Engineer: The target is a PLAT domain-containing protein from Streptomyces roseochromogenus.

Target sequence: MSAQATTNDINCRTDTSYWHVDNTATGNTQAHLRVYVTTCWDTDNLGHFTADSKATIAGDGVGGLIDATMTFDQPVATESGVDIRVWDGNAHMRTTPVGLPWPYYDYNFHVHSSVLRGLDNVPNIADTTVSPDTSSNDYTINPTGPE

Starting minibinder: HVDMKFIKFYMDRLLKILKRKKKQGLLKNSKQLFKAFDAFKKKIEEFKKEGLLSDEEIKEIEDFIEEFEEIKNQ

A model of the two together, with the target as the first chain:
């Protein structure tokens, strides 16, 4: 009966996560990386996610004297359930450790993020992981705390 | 009525994240996880006060809360 255009609430949350990029051979940290995943949801009157959820992925990094250059692909929804949403996106970081255009180092990595809905007045649970591109053996990406 | 299947799913998710953060040495940097846990506890108290949970359901949730806090404090 009700065909009304129900105005779902659009809520956005940003999940911030922190990572070290470490040289595989030495274990030394080559870069610091901060990743932001912002997800926005419409929810129905039962608090379930509706079809119009969106996500963006951004970040910043540093691997030496200046900030790294970063690009993030538009994430792709890889799970779109009523209780959980999952997004995946690829990213690239370039560092210039001595503050000149060379030497530079390129890092390709993948961001995987999931959000489980909460009950009324209970927060959604966001969880983000960042991993190197599957073809990379030169570095690892390891979680850390805010720095 | 209260959706106990979803509550179990939410509790399981909180525990998984907590255990991973502990293994990674990141518990002291898990403020958002602990905020979610505290809000969950508050919501459970509301359900208890409103009589919406059976004794068995309350026991199950309290066992989870005890496990979560035990791991957090190790």
């Amino acid at each position: 009966m009700s065909a009304q255009a129900t105005t779902n609430d659009i809520n956005c949350r940003t999940d911030t996560s922190y990572w070290h990029v470490d040289n595989t051979a030495t274990g030394n940290t080559q870069a610091h990386l901060r990743v932001y995943v912002t997800t926005c949801w419409d929810t129905d009157n039962l608090g379930h996610f509706t079809a119009d959820s969106k996500a963006t992925i951004a970040g910043d990094g540093v691997g030496g004297l200046i900030d790294a250059t970063m690009t993030f692909d538009q994430p792709v929804a890889t799970e779109s359930g009523v209780d959980i949403r999952v997004w995946d996106g690829n990213a690239h970081m370039r560092t210039t450790p001595v503050g000149l255009p060379w030497p530079y180092y390129d890092y390709n990595f993948h961001v995987h993020s999931s959000v489980l809905r909460g009950l009324d007045n209970v927060p959604n649970i966001a969880d983000t992981t960042v991993s190197p591109d599957t073809s990379s053996n030169d570095y690892t990406i390891n979680p850390t705390g805010p720095e | 009525h209260v959706d106990m299947k979803f509550i179990k799913f939410y509790m399981d998710r909180l525990l998984k994240i907590l255990k991973r953060k502990k293994k990674q040495g990141l518990l002291k940097n898990s403020k958002q996880l602990f905020k979610a846990f505290d809000a969950f506890k508050k919501k459970i108290e509301e359900f208890k006060k409103e009589g919406l949970l059976s004794d068995e359901e309350i026991k199950e949730i309290e066992d989870f809360i005890e496990e979560f806090e035990e791991i957090k404090n190790q």

Analyst: All structures and effects here are computed, not measured by experiment.

Engineer: Does F6->L/A39->S in the binder weaken or strengthen binding?

Analyst: It weakens predicted binding. In the parent, the best design so far, F6 on helix 1 rests against target D83 and the R117 to L119 loop, while A39 on helix 2 grazes target N121 to P123. The mutant has no reliable pose, so either the smaller leucine or the polar serine could be responsible.

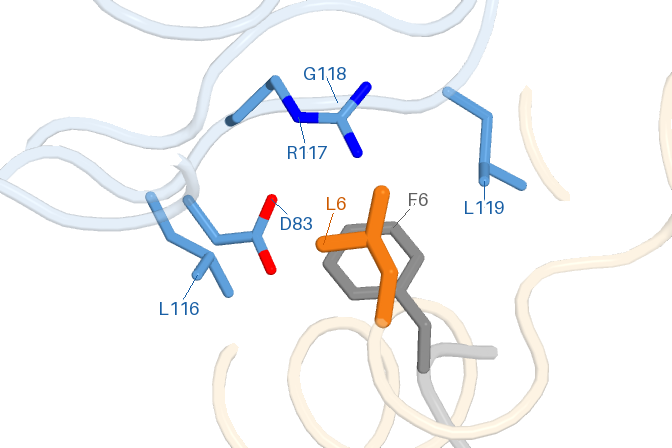
F6->L beside target D83 and L116 to L119, with the old side chain gray, the new one orange and target residues blue. These views use one predicted model apiece and draw its polar contacts as dashes; the text counts only contacts that most of the models share.

Engineer: Predict the outcome of F6->T/I7->L on complex formation.

Analyst: It is predicted to be strongly disfavoured, with no dependable pose. Both original residues touch target L119, and a short, polar threonine beside a reshaped neighbour may cover that leucine poorly.

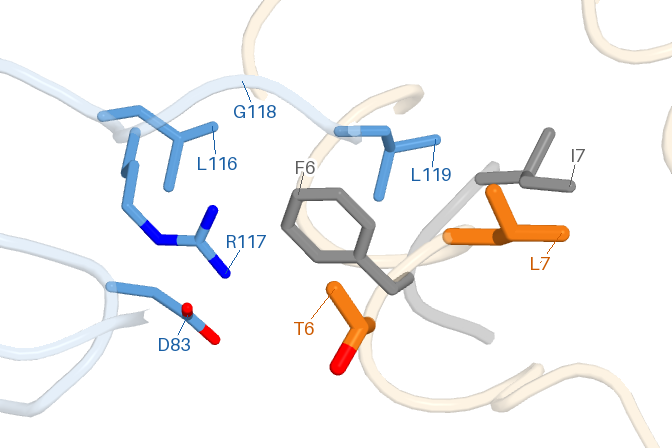
F6->T/I7->L with target D83 and L116 to L119.

Engineer: Is R13->I/R20->E predicted to be the better binder?

Analyst: No, predicted far worse, and its placement is uncertain. On the parent's first helix, R13 hydrogen-bonds to target S114 and lies across L116 and I125, while R20 forms a salt bridge with target D127. Isoleucine cannot make that hydrogen bond, and glutamate would probably repel D127.

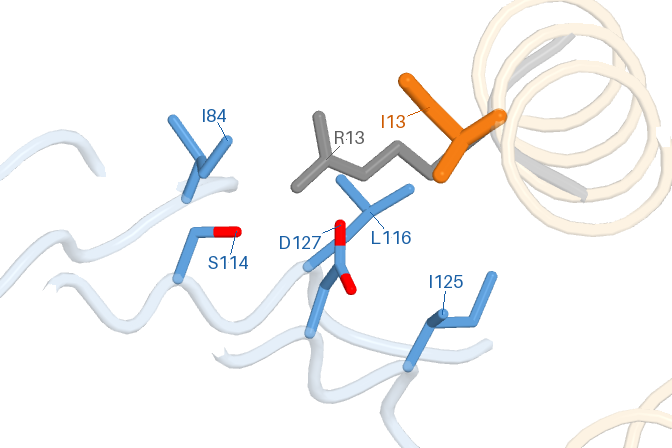
R13->I laid onto the parent's pose, near target S114, L116, I125 and D127.

Engineer: Does R13->I/L26->F weaken or strengthen binding?

Analyst: It greatly weakens predicted binding, again leaving no trustworthy pose. Binder L26 sits in a loop against target P143 and T144, where a ring may fit badly. Isoleucine at 13 is common to both large losses involving that position, which makes it a suspect, though it never appears alone.

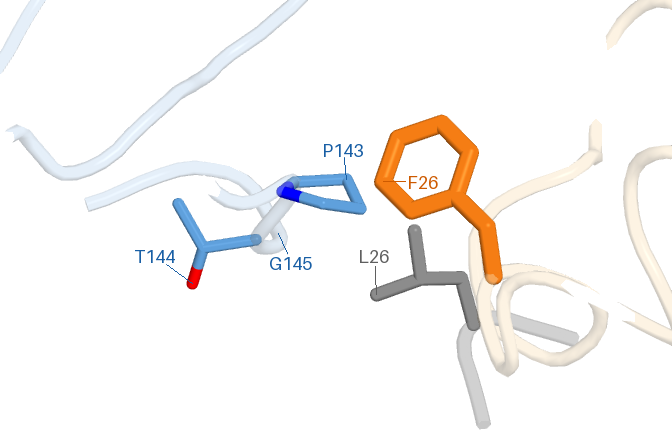
L26->F with target P143, T144 and G145.

Engineer: What do you predict for R13->F/N29->Y?

Analyst: Complex formation is predicted to be favoured, so this becomes the parent. F13 gives up the hydrogen bond to target S114 but lies against S114, L116, I125 and D127. That bond appears dispensable, and a broad ring may cover these strands better than a branched isoleucine. In the binder's loop, Y29 touches target G145 and P146, as asparagine does. Either swap could supply the gain.

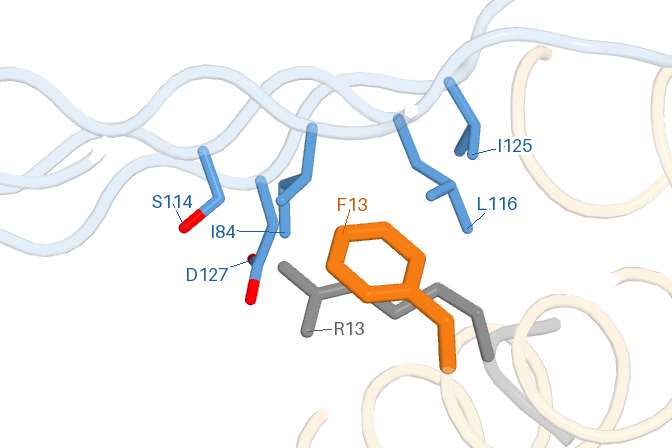
R13->F with target S114, L116, I125 and D127.

Engineer: Is A36->I/A39->G predicted to bind better?

Analyst: No, predicted much worse, without a credible pose. On the parent's second helix, A36 skims target V122, P123 and I125, and A39 sits against V122 and P123. Isoleucine may crowd that space, while glycine removes a methyl group and tends to loosen helices.

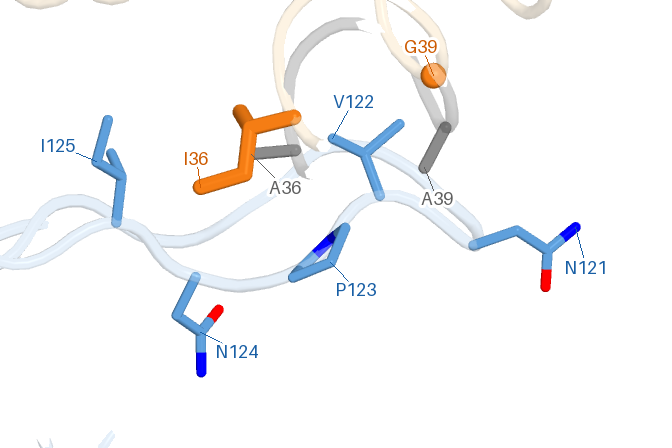
A36->I/A39->G with target N121 to I125.

Engineer: Does L26->H/K35->L/F40->V weaken or strengthen binding?

Analyst: It weakens it in the prediction. H26 keeps leucine's contacts with target P143 and T144, and binder position 35 has no lasting contact either way. Shrinking F40 on helix 2 nearly removes its contact with target L119. Binder I7 also leaves L119, and binder Y10 and A39 lose their hold on target P123, suggesting a looser fit around that loop.

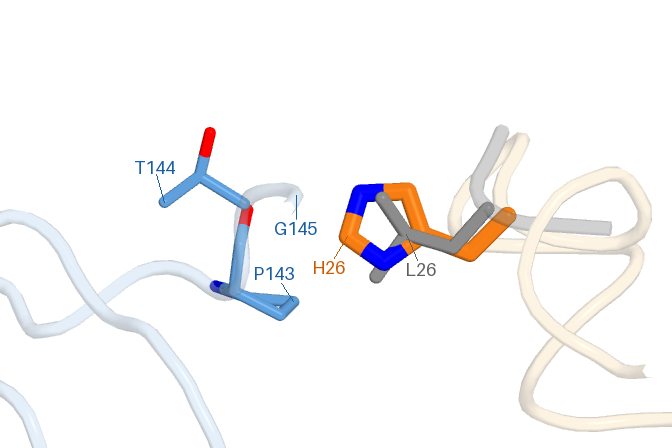
L26->H with target P143, T144 and G145.

Engineer: Predict the outcome of F6->Y/Y10->F/R20->H.

Analyst: The complex is predicted to be disfavoured. Y6 picks up target V82 but loses L116, R117 and G118. On the same helix, F10 lacks the hydroxyl for tyrosine's hydrogen bond to the target's P123 backbone. H20 trades the salt bridge to target D127 for a hydrogen bond. Binder K16 now pairs with D127, but apparently the gains do not offset the losses.

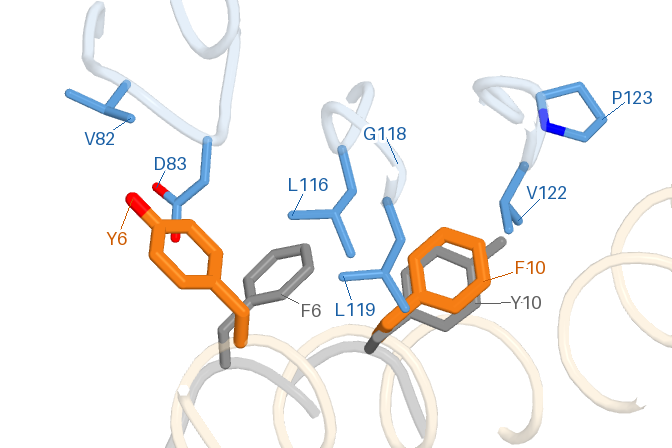
F6->Y/Y10->F with target D83, L116, L119, V122 and P123.

Engineer: Is F6->L/Q24->D predicted to be the better binder?

Analyst: No, predicted comparable, and the parent stays. L6 touches less of the target than phenylalanine but retains D83 and L119. D24, late in helix 1, meets target P143 just as glutamine does. Leucine at 6 therefore seems tolerable here, which shifts suspicion for the first mutant toward A39->S.

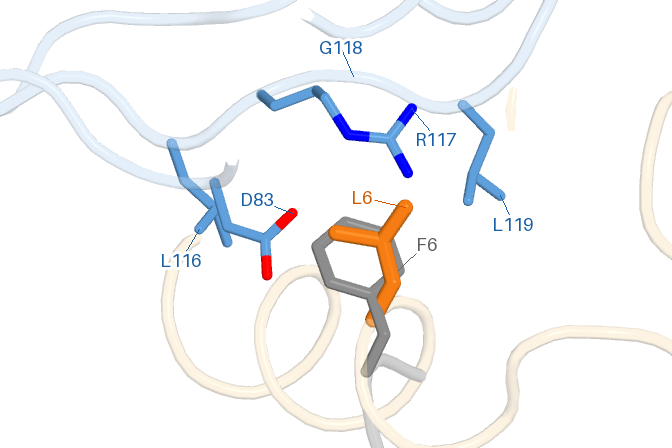
F6->L with target D83 and L116 to L119.

Engineer: Does F6->L/F9->L weaken or strengthen binding?

Analyst: It strengthens predicted binding, and both swaps carry forward. L6 contacts target D83, R117 and L119, and L9, a helical turn away, keeps phenylalanine's contact with target L116. The contacts don't explain the gain, though two smaller hydrophobic side chains may let the helix settle more comfortably.

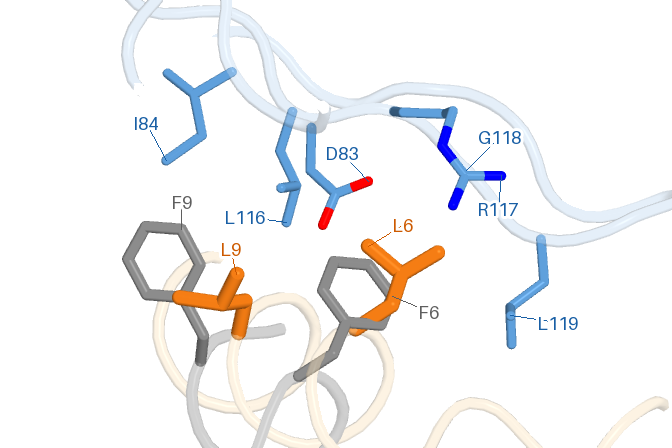
F6->L/F9->L with target D83, I84 and L116 to L119.

Engineer: What is the prediction for I7->L/L26->K?

Analyst: Complex formation is predicted to be disfavoured. L7 still meets target L119, but K26 only brushes target P143, where leucine sits snugly. Binder L14 loses target I125 and binder Y29 loses target G145, despite a new salt bridge from binder K21 to target E147. A charged side chain may suit the proline's nonpolar ring poorly.

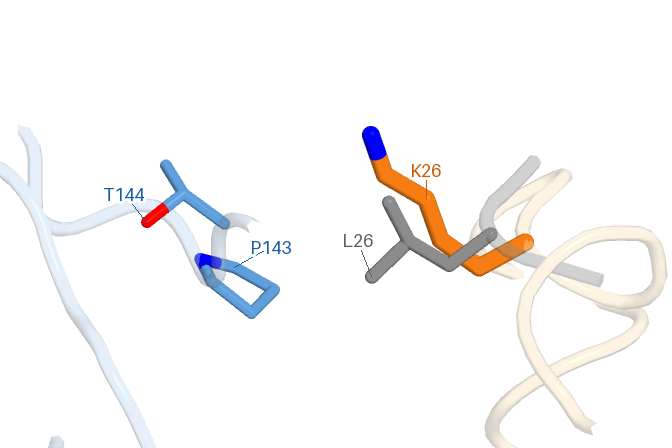
L26->K with target P143 and T144.

Engineer: Is L9->I/Y10->P/F47->G predicted to bind better?

Analyst: No, predicted far worse. I9 and P10 scarcely reach target L116, and tyrosine's contacts with target G118, V122, I125 and the P123 backbone disappear. G47 on helix 2 loses a light touch on target L119. Proline probably distorts helix 1, which would explain why binder L6 also comes away from the target.

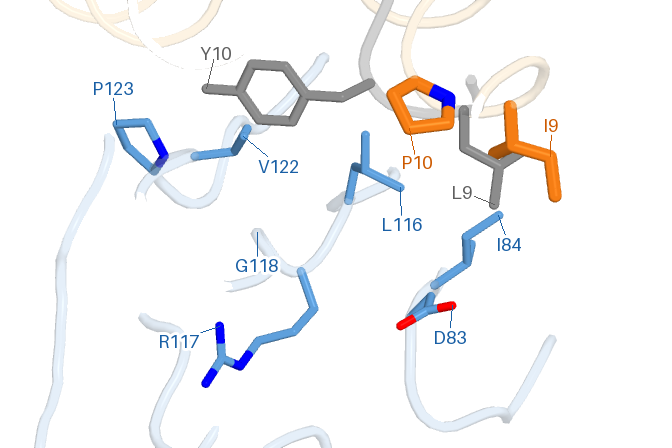
L9->I/Y10->P with target I84, L116, G118, V122 and P123.

Engineer: Does L6->Y/Y10->I weaken or strengthen binding?

Analyst: The predicted binding weakens. Y6 keeps leucine's contacts and adds hydrogen bonds to the target backbone from R117 to L119. However, I10 touches L116 and L119 while giving up G118, V122, I125 and the bond to P123. The new hydrogen bonds seem unable to replace tyrosine's reach at position 10.

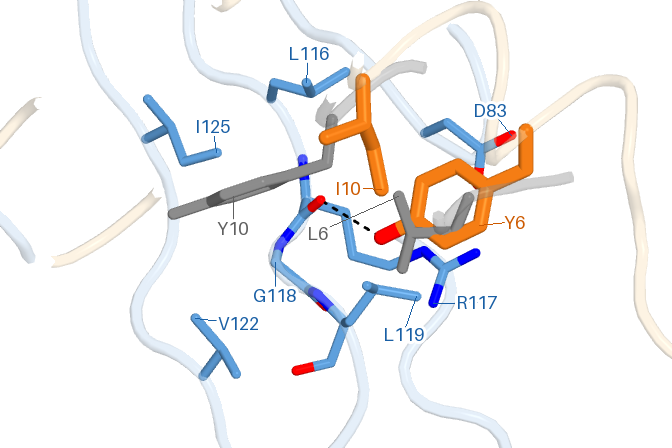
L6->Y/Y10->I with target D83, L116 to L119, V122 and I125.

Engineer: Predict the outcome of L6->M/L14->F/A36->P.

Analyst: Complex formation is predicted to be heavily disfavoured. M6 adds target L116 to leucine's contacts, F14 on helix 1 stays on target I125, and P36 presses closer to target P123 and I125. These contacts don't account for the drop. Proline may strain helix 2, or the larger F14 may crowd the binder's fold.

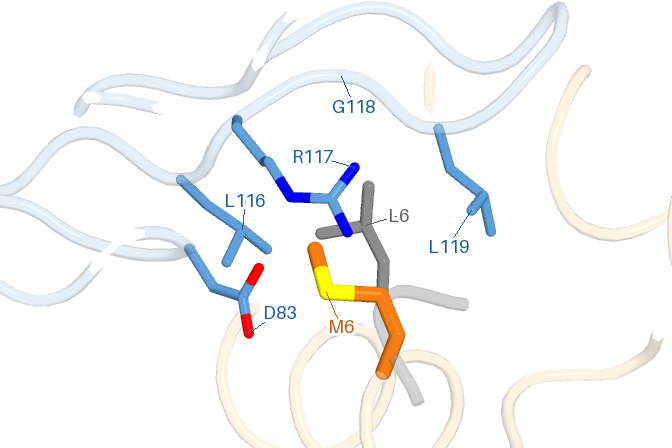
L6->M with target D83 and L116 to L119.

Engineer: Is D3->E/I17->H predicted to be the better binder?

Analyst: No, predicted far worse, with no reliable pose. Near the parent's N-terminus, D3 forms a salt bridge with target R117 but also lies close to the like-charged D83, so a longer acid could upset that balance. I17 on helix 1 rests on target D127, and histidine may fit there less well.

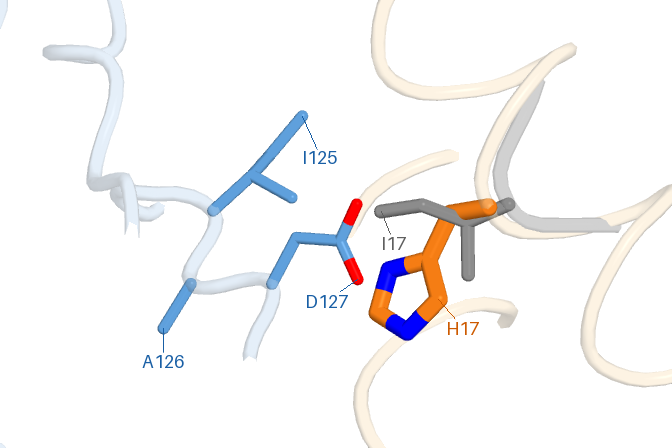
I17->H with target I125, A126 and D127.

Engineer: Does F13->Y/L14->R weaken or strengthen binding?

Analyst: It sharply weakens predicted binding, and the pose is uncertain. The parent's F13 covers target S114, L116 and I125, with L14 also on I125. Adding a hydroxyl and a charge at this largely nonpolar patch may bury groups that prefer water.

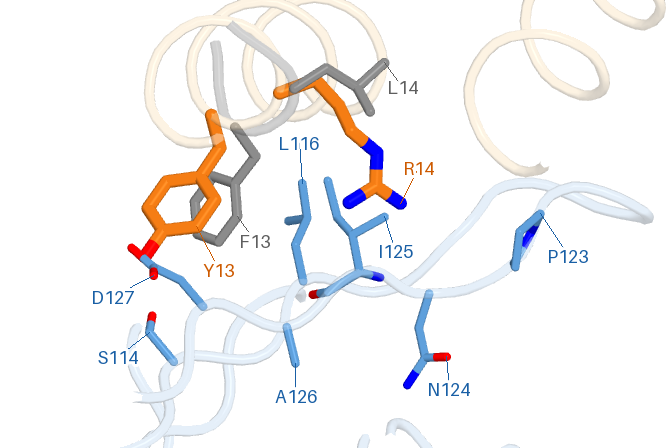
F13->Y/L14->R laid onto the parent's pose, near target S114, L116 and I125.

Engineer: What do you predict for R20->K/Q24->N/I65->F?

Analyst: The complex is predicted to be favoured, and all three swaps are kept. K20 preserves the salt bridge with target D127 and adds a hydrogen bond to T129. N24 sits against target P143, which glutamine only grazes here. Binder F13 gains target A126, and binder K43 gains target L119. Position 65 on helix 3 has no persistent target contact, so any effect is presumably indirect. No swap can take sole credit.

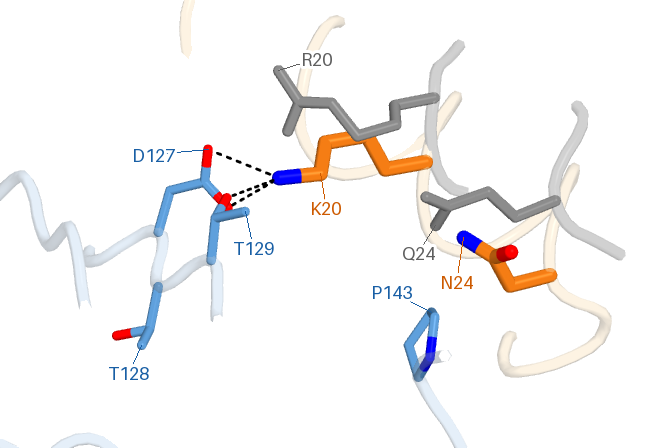
R20->K/Q24->N with target D127, T128, T129 and P143.

Engineer: Which design is best overall?

Analyst: That last mutant, which carries F6->L/F9->L/R13->F/R20->K/Q24->N/N29->Y/I65->F. It has a confidently modelled interface and is predicted to bind far better than the start.

Final sequence: HVDMKLIKLYMDFLLKILKKKKKNGLLKYSKQLFKAFDAFKKKIEEFKKEGLLSDEEIKEIEDFFEEFEEIKNQ

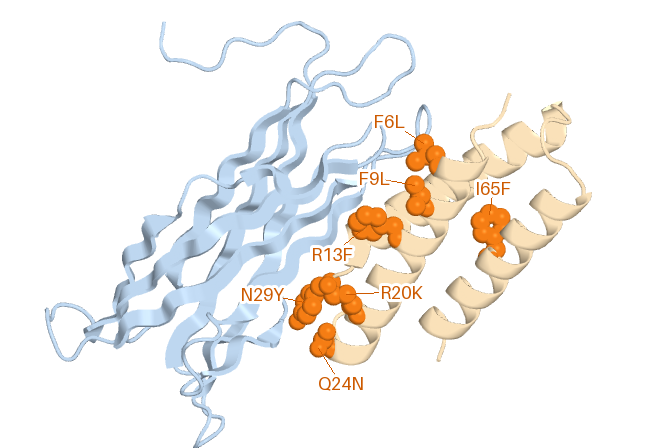
The whole final complex, with the target pale blue, the binder pale orange and side chains that differ from the start as orange spheres.

Engineer: What does this target want from a binder?

Analyst: The predictions favour a hydrophobic helix face over target L116, L119 and I125, supplied by binder L6, I7, L9, F13 and L14. Tyrosine at 10 seems especially valuable, combining nonpolar contact with a hydrogen bond to the target's P123 backbone. Target D127 suits positive partners, binder K16 and K20, with I17 alongside, while binder D3 pairs with target R117.

At the edges, binder N24, L26 and Y29 cover target P143 to P146. Helix 2 meets the target's L119 to V122 loop through a small A39, a long K43 and an aromatic F47.

Since the swaps come in groups, the cautions are inferences. The predictions favour keeping proline and glycine out of the contacting helices, retaining alanine at 36 and 39, and leaving Y10 in place. They also argue against isoleucine at 13, charge at 14 or 26, and an acid facing target D127.